# Designing a minibinder against a GP-PDE domain-containing protein

The surface we want to cover is a patchwork of loops and helices, with aromatic rings and leucines set among polar and charged side chains. It belongs to a GP-PDE domain-containing protein from Bacillaceae, and our 78-residue binder lays three strands across it.

Target: MKIFAHRGCSGQYPENTMLAFRKAIEAGASGIELDVQMSKDGELVVIHDERIDRTTDRVGYVKDMTYKELRNADAGSWFHPSFHNERIPHLEEVLDLLLEDQSGTVLNIELKNDVFDYPGLEEKAMRMAEEKNLAGRIVFSSFNKASVKRMKQLNKVFEIAWLFEGNMPDAALIAEQLGCSSIHCPAEFSLSEAGLEYMNNGGTLRVYTINDLALYQSLIHTKVSAVMTDFPDLLLRTIEE

Starting binder: MRERRIYVIEDDDMIWLNLVTRRGQIRPVLLDADGVRRLRAARSKAARRRLMLREALRHARRAGLTPEEIEEVRRELR

Predicted complex (target, then binder):
């Protein structure tokens, strides 16, 4: 069972910050998951919500703000005053962190294009990762099925995952139709008859978000490939026990 | 009755007490400077555990403890 740090070590550090990502690598997480959107001026920024209000000291939509405006926001104090120096990262900063990392940490890049369409997001993110020779360490994911399909058609070097919520009894058929490499799903699906069958047939499942140790224990002996957690260091300690 | 598991994570001057609820949920309690000093001054495992439970109550709202979970912690301290 592999452990992916959901938005970094987000249980202890502010989500989707360089600090949270560095701490995930230090903790020995097999992967990092993060969320990418596009600024008004076309820059790729790491943040989950379409608005910056919840995780910064500013208000507004990511799509309506320039990268410079977004970079001026304090992205850490909402979590704790000690983190007041944290900023909304650019995706390139995280890719550079991966280049420094010798442990081979995988990066799962979720494209947040299911509420707003960001034309060119897939191509720009993929090009950036290719230019840094990171294709073997990147998983792209989206809830947006059209985006998953576009990503599969744009190139063949990246793993592409389809995200969904809730019960999805037809997930295997939909994944086949999309041509995606893997599914990212809630625990409910992974423990269902459909989820178990998908994995028994060689399908790759990663499960989000697992912050419950009892639920984690129920998954540890399944064919689930990875869990995504806010507490990668804690889950890794329970594996050692 | 089994004692509630608490996973302590230290990073420089920051200490998290990761309280595991009966349902297996993780409640991260970040200590303030006074809490760090109190915990590091504890002279026994029993004193240290009682301090950790008190810190969990002190920061219960921020850590996301439900009223039921708060009462469970109080009961263990009695």
């Amino acid at each position: 069972m592999k452990i992916f740090a959901h938005r970094g070590c987000s249980g202890q550090y502010p989500e989707n910050t360089m600090l949270a990502f560095r701490k995930a690598i230090e903790a020995g997480a097999s992967g990092i998951e993060l969320d990418v959107q596009m600024s008004k001026d076309g820059e790729l920024v790491v943040i989950h919500d379409e608005r910056i209000d919840r995780t910064t000291d500013r208000v507004g939509y990511v799509k309506d703000m320039t990268y410079k405006e977004l970079r001026n926001a304090d992205a850490g104090s909402w979590f704790h005053p000690s983190f007041h120096n944290e900023r909304i990262p650019h995706l390139e900063e995280v890719l550079d962190l991966l280049l420094e990392d010798q442990s081979g940490t995988v990066l799962n890049i979720e494209l947040k294009n299911d509420v707003f369409d960001y034309p060119g997001l897939e191509e720009k993110a993929m090009r950036m990762a290719e230019e840094k020779n990171l294709a073997g360490r990147i998983v792209f994911s989206s809830f947006n099925k059209a985006s998953v399909k576009r990503m599969k058609q744009l190139n063949k070097v990246f793993e592409i995952a389809w995200l969904f919520e809730g019960n999805m009894p037809d997930a295997a058929l939909i994944a086949e139709q999309l041509g995606c490499s893997s599914i990212h799903c809630p625990a409910e699906f992974s423990l269902s008859e459909a989820g178990l069958e998908y994995m028994n047939n060689g399908g790759t499942l990663r499960v989000y978000t697992i912050n419950d140790l009892a639920l984690y224990q129920s998954l540890i002996h399944t064919k689930v490939s990875a869990v995504m957690t806010d507490f990668p260091d804690l889950l890794l300690r329970t594996i050692e026990e | 009755m089994r004692e509630r598991r608490i996973y302590v994570i230290e990073d420089d001057d920051m200490i998290w007490l990761n309280l595991v609820t009966r349902r297996g949920q993780i409640r991260p309690v970040l200590l303030d400077a006074d809490g760090v000093r109190r915990l590091r001054a504890a002279r026994s495992k029993a004193a240290r555990r009682r301090l950790m439970l008190r810190e969990a109550l002190r920061h219960a709202r921020r850590a996301g403890l439900t009223p039921e979970e708060i009462e469970e912690v109080r009961r263990e301290l009695r």

Every structure and every effect on binding here is predicted by a model, not measured.

1. We begin with Tyr7→Arg, Val8→Tyr and Trp16→His, and computed affinity falls far below that of the starting design. Originally, binder Tyr7 rests on target Leu234, Val8 makes a backbone hydrogen bond to target Arg237, and Trp16 covers target Gln12 and Tyr13. The candidate cannot be placed reliably, and no single swap can be blamed.

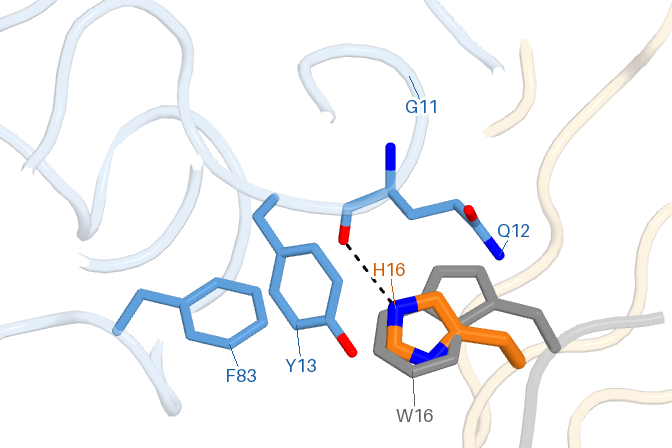
Trp16→His near target Gln12, Tyr13 and Phe83, with the old side chain gray, the new one orange and target residues blue. Each close-up shows one of several predicted models, with close polar atoms joined by dashes; only those that persist from model to model count as bonds in the text.

2. For Gly24→Phe, Ile26→Tyr and Arg62→Phe, the prediction is much weaker binding than the start. On the third strand, Gly24 pairs backbones with target Leu213, while Ile26 nestles against target Asn211, Leu213, Phe231 and Leu234. Helical Arg62 hydrogen-bonds to the backbone of target Phe79. No dependable complex emerges, perhaps because larger rings crowd that strand.

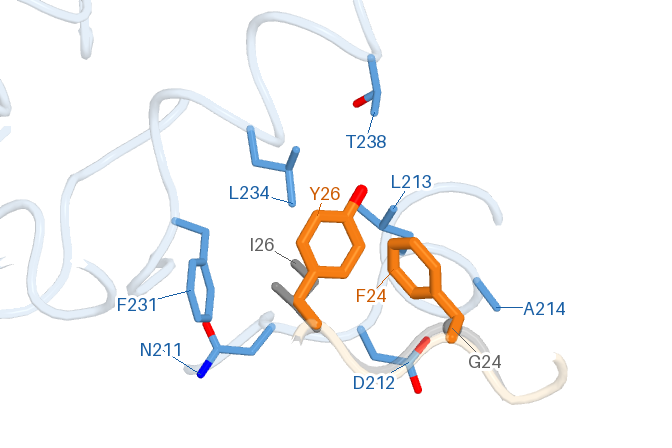
Gly24→Phe and Ile26→Tyr, overlaid on the earlier pose, near target Leu213, Phe231 and Leu234.

3. Asp11→Ser, Asn18→Tyr and Gln25→Asn may, the model suggests, make the binder less potent. Tyr18 adds contacts with target Phe231 and Asp233. However, Ser11 drops the salt bridge to target Lys23, which binder Asp12 picks up, and the shorter Asn25 loses the hydrogen bond to target Asp212.

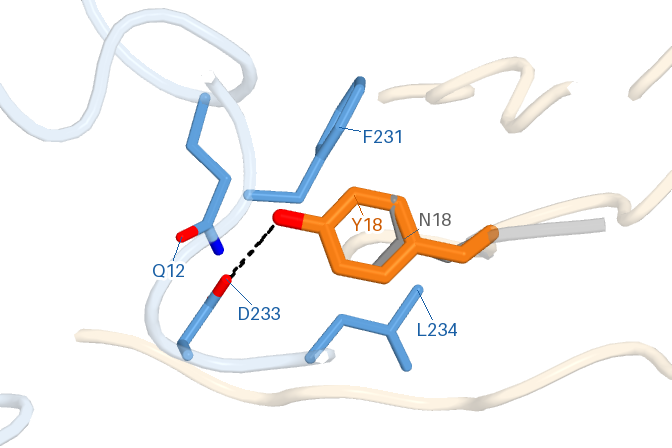
Asn18→Tyr among target Gln12, Phe231, Asp233 and Leu234.

4. For Gln25→Glu with Pro28→Ile, predicted binding is far lower. The model finds no trustworthy arrangement. Glutamate might repel target Asp212, the glutamine's hydrogen-bond partner, or isoleucine might spoil the fit that proline has against target Phe231.

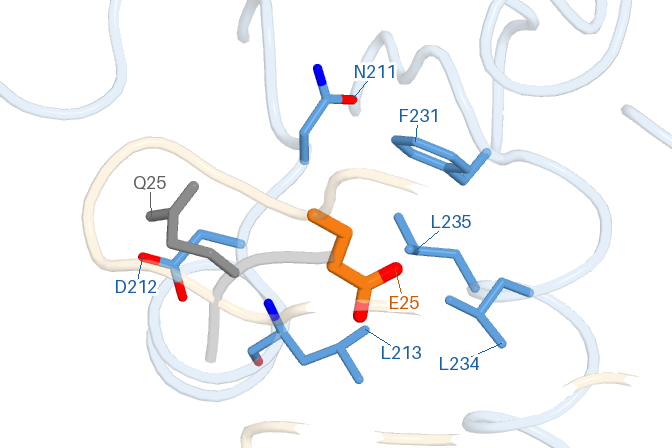
Gln25→Glu, overlaid on the earlier pose, near target Asn211 and Asp212.

5. Relative to the best design so far, still the start, Asp11→Glu and Gly24→Phe make a much poorer predicted binder. One lengthens the acid facing target Tyr13 and Lys23; the other adds bulk beside target Leu213. Placement is again uncertain, and suspicion falls on Phe24, shared with candidate 2 but never tested alone.

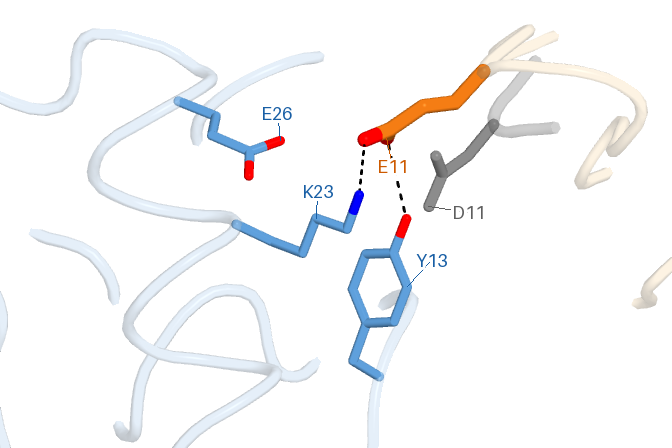
Asp11→Glu near target Tyr13, Lys23 and Glu26.

6. In silico, Val8→Ala with Ile9→Arg lowers affinity sharply. Val8 bonds to target Arg237 through the backbone, while Ile9 only grazes target Gln12, Asp233 and Arg237. A new positive charge near that arginine could be unwelcome, but without a credible complex this is conjecture.

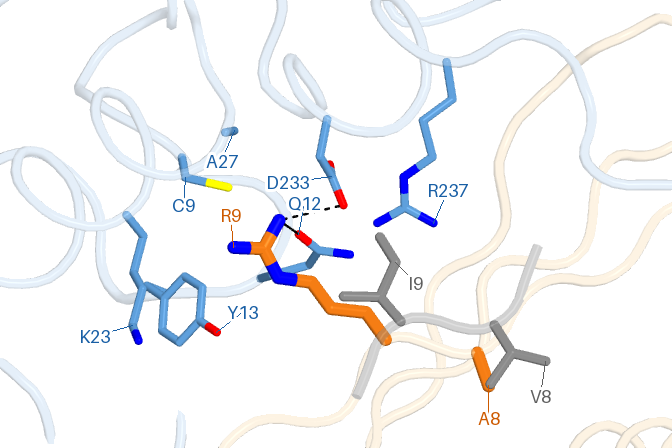
Val8→Ala and Ile9→Arg near target Gln12, Asp233 and Arg237.

7. For Leu30→Tyr alone, the computed call is weakened binding. Leucine leans on target His80; tyrosine keeps that contact, reaches target Phe79 and hydrogen-bonds to the backbone of target Gly11. These added contacts do not explain the decline.

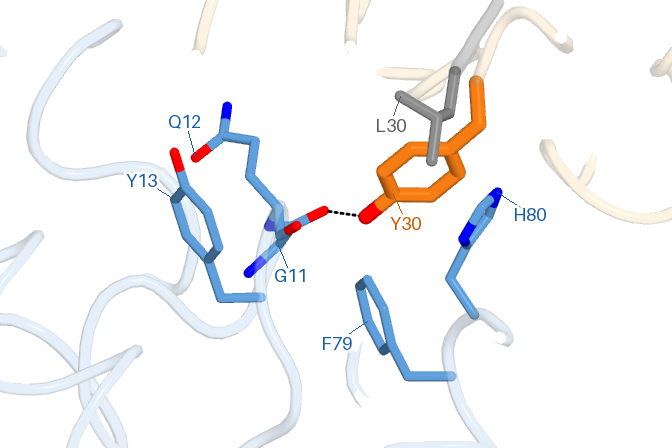
Leu30→Tyr near target Gly11, Phe79 and His80.

8. Asp11→Ile is expected to render the binder less potent. Nonpolar contact with target Tyr13 replaces a hydrogen bond to it and the salt bridge to target Lys23. Binder Trp16 also loses target Tyr13, and binder Arg62 releases target Phe79. A polar side chain seems to suit this first-strand position better.

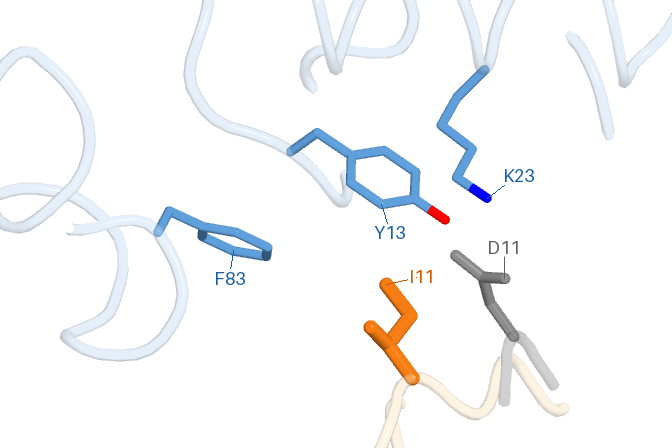
Asp11→Ile near target Tyr13, Lys23 and Phe83.

9. For Ile9→His with Met14→His, modelled binding is higher. Where isoleucine hardly reached, His9 settles against target Gln12, Tyr13 and Asp233, hydrogen-bonding to the last two. His14 keeps methionine's contact with target Phe83 and adds a hydrogen bond to target Ser82. Rings that both pack and hydrogen-bond plausibly suit these mixed patches, though we cannot divide the credit. The gain comes despite losing binder Asp11's salt bridge and binder Arg62's hydrogen bond. We carry both swaps forward.

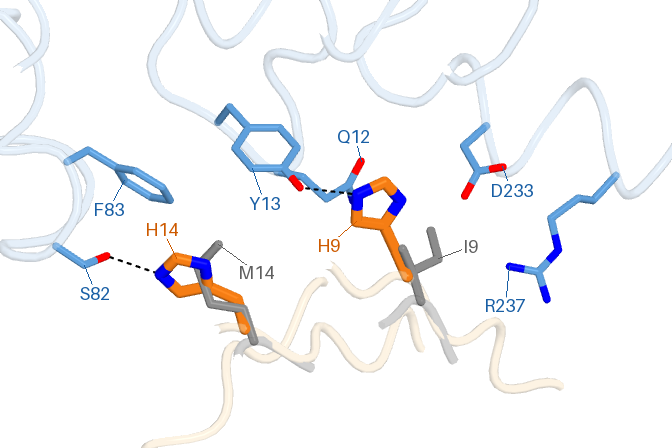
Ile9→His and Met14→His near target Tyr13, Ser82, Phe83 and Asp233.

10. Relative to that design, His9→Tyr and His14→Gly make a far poorer predicted binder. There is no reliable complex to inspect. Tyrosine may be too long to fit by target Tyr13 and Asp233, and glycine offers target Ser82 and Phe83 no side chain. The histidines stay.

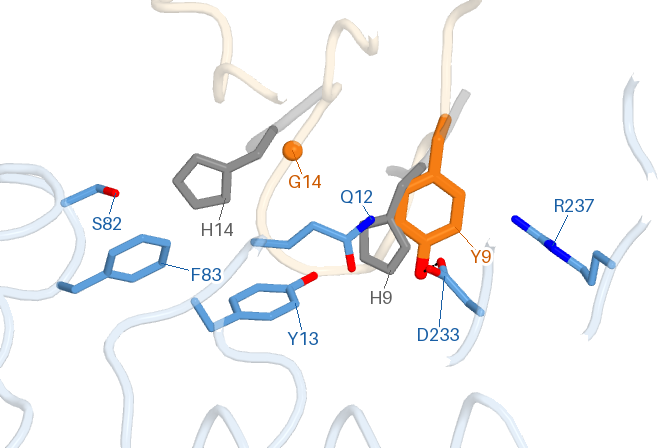
His9→Tyr and His14→Gly near target Tyr13, Ser82, Phe83 and Asp233.

11. In silico, Glu3→Tyr improves affinity over the best design so far. This loop glutamate has no lasting partner, whereas tyrosine lies against target Leu213 and Gln217, and neighboring binder Arg4 gains a salt bridge to target Glu241. The ring probably helps by extending the covered surface. We keep it.

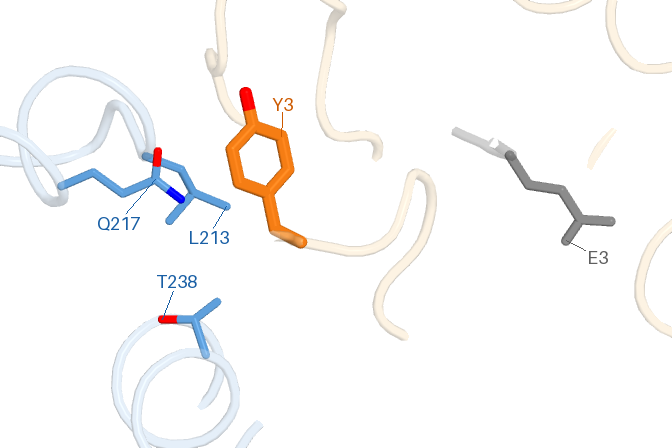
Glu3→Tyr near target Leu213, Gln217 and Thr238, with the old binder overlaid on the new pose.

12. For Trp16→Arg, Gly24→Ala and Leu30→Ile, the model's call is greatly weakened binding. The swaps remove the broad ring over target Gln12, Tyr13 and Phe83, add a methyl at the backbone pairing with target Leu213, and reshape the side chain facing target His80. Any could matter, since the candidate finds no convincing placement.

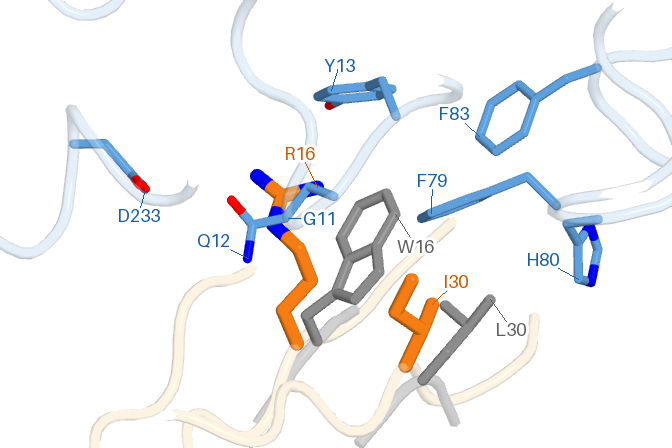
Trp16→Arg and Leu30→Ile, overlaid on the earlier pose, near target Gln12, Tyr13, His80 and Phe83.

13. Asp11→Asn with Arg23→Glu may, by prediction, leave the binder far less potent. Asn11 still hydrogen-bonds to target Tyr13, and loop position 23 still just brushes target Asp212 and Ala214. Binder Tyr7 slips off target Thr238, which hardly explains so large a drop. Repulsion between Glu23 and target Asp212 is one possibility.

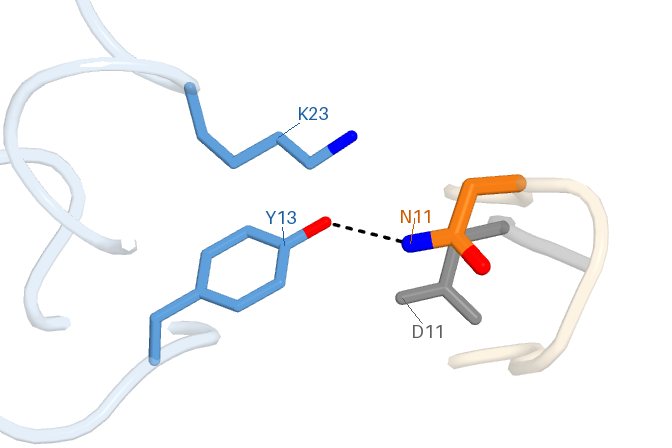
Asp11→Asn near target Tyr13 and Lys23.

14. For Arg23→Lys with Pro28→Gly, expected binding is lower. Lysine preserves the charge and the glancing contacts, but glycine gives up proline's hold on target Phe231. That loss, or a floppier strand, may outweigh new contacts from binder Asn18 to target Phe231 and binder Ile26 to target Asn211.

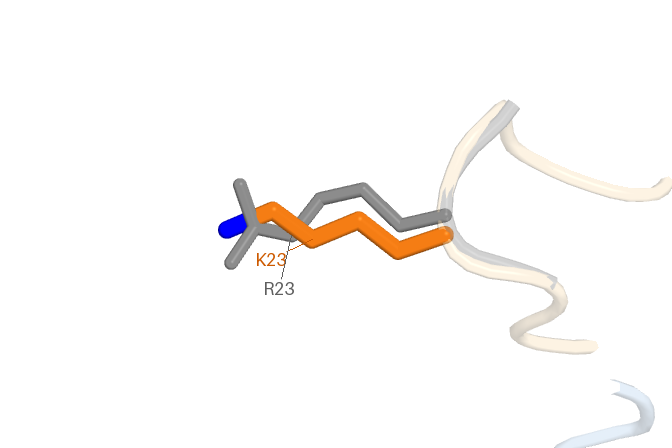
Arg23→Lys, with no target residue close enough to draw.

15. Relative to the best design so far, Arg4→Lys, Asn18→Leu and Leu19→Val make a better predicted binder. Leu18 trades a hydrogen bond to target Gln12 for packing across target Gln12, Phe231 and Leu234. Lys4 loses the salt bridge to target Glu241, and position 19 has no stable target partner either way. Leucine's hydrophobic fit is the likeliest contributor, though it is not isolated. All three swaps stay.

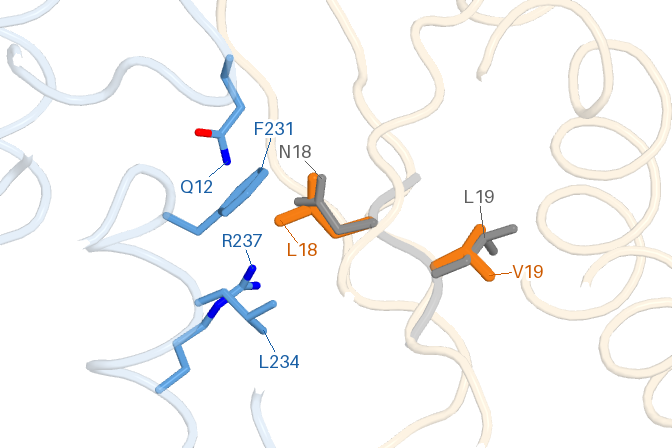
Asn18→Leu and Leu19→Val with target Gln12, Phe231, Leu234 and Arg237.

Candidate 15 is the overall best, combining Glu3→Tyr, Arg4→Lys, Ile9→His, Met14→His, Asn18→Leu and Leu19→Val. Its interface is modelled with confidence, and its predicted binding is far better than the starting design's.

Final binder: MRYKRIYVHEDDDHIWLLVVTRRGQIRPVLLDADGVRRLRAARSKAARRRLMLREALRHARRAGLTPEEIEEVRRELR

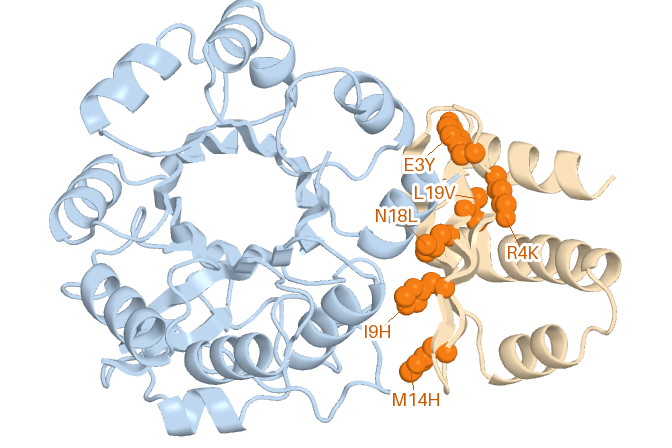
The final complex, with the target pale blue, the binder pale orange and side chains that differ from the start as orange spheres.

So what does this target want? The predictions favor nonpolar side chains at binder positions 18, 20, 26 and 28 over target Leu213, Phe231 and Leu234, flanked by binder Tyr3 and Tyr7, with backbone hydrogen bonds at binder Val8 and Gly24. Around target Gln12, Tyr13, Ser82, Phe83 and Asp233, they favor rings and polar partners: binder His9, Asp11, His14 and Trp16. Binder Leu30 covers target His80.

They argue directly against isoleucine at binder position 11 and tyrosine at 30. More tentatively, because those swaps come in groups, they discourage enlarging binder Gly24, replacing binder Trp16 or Pro28, and placing acids near target Asp212.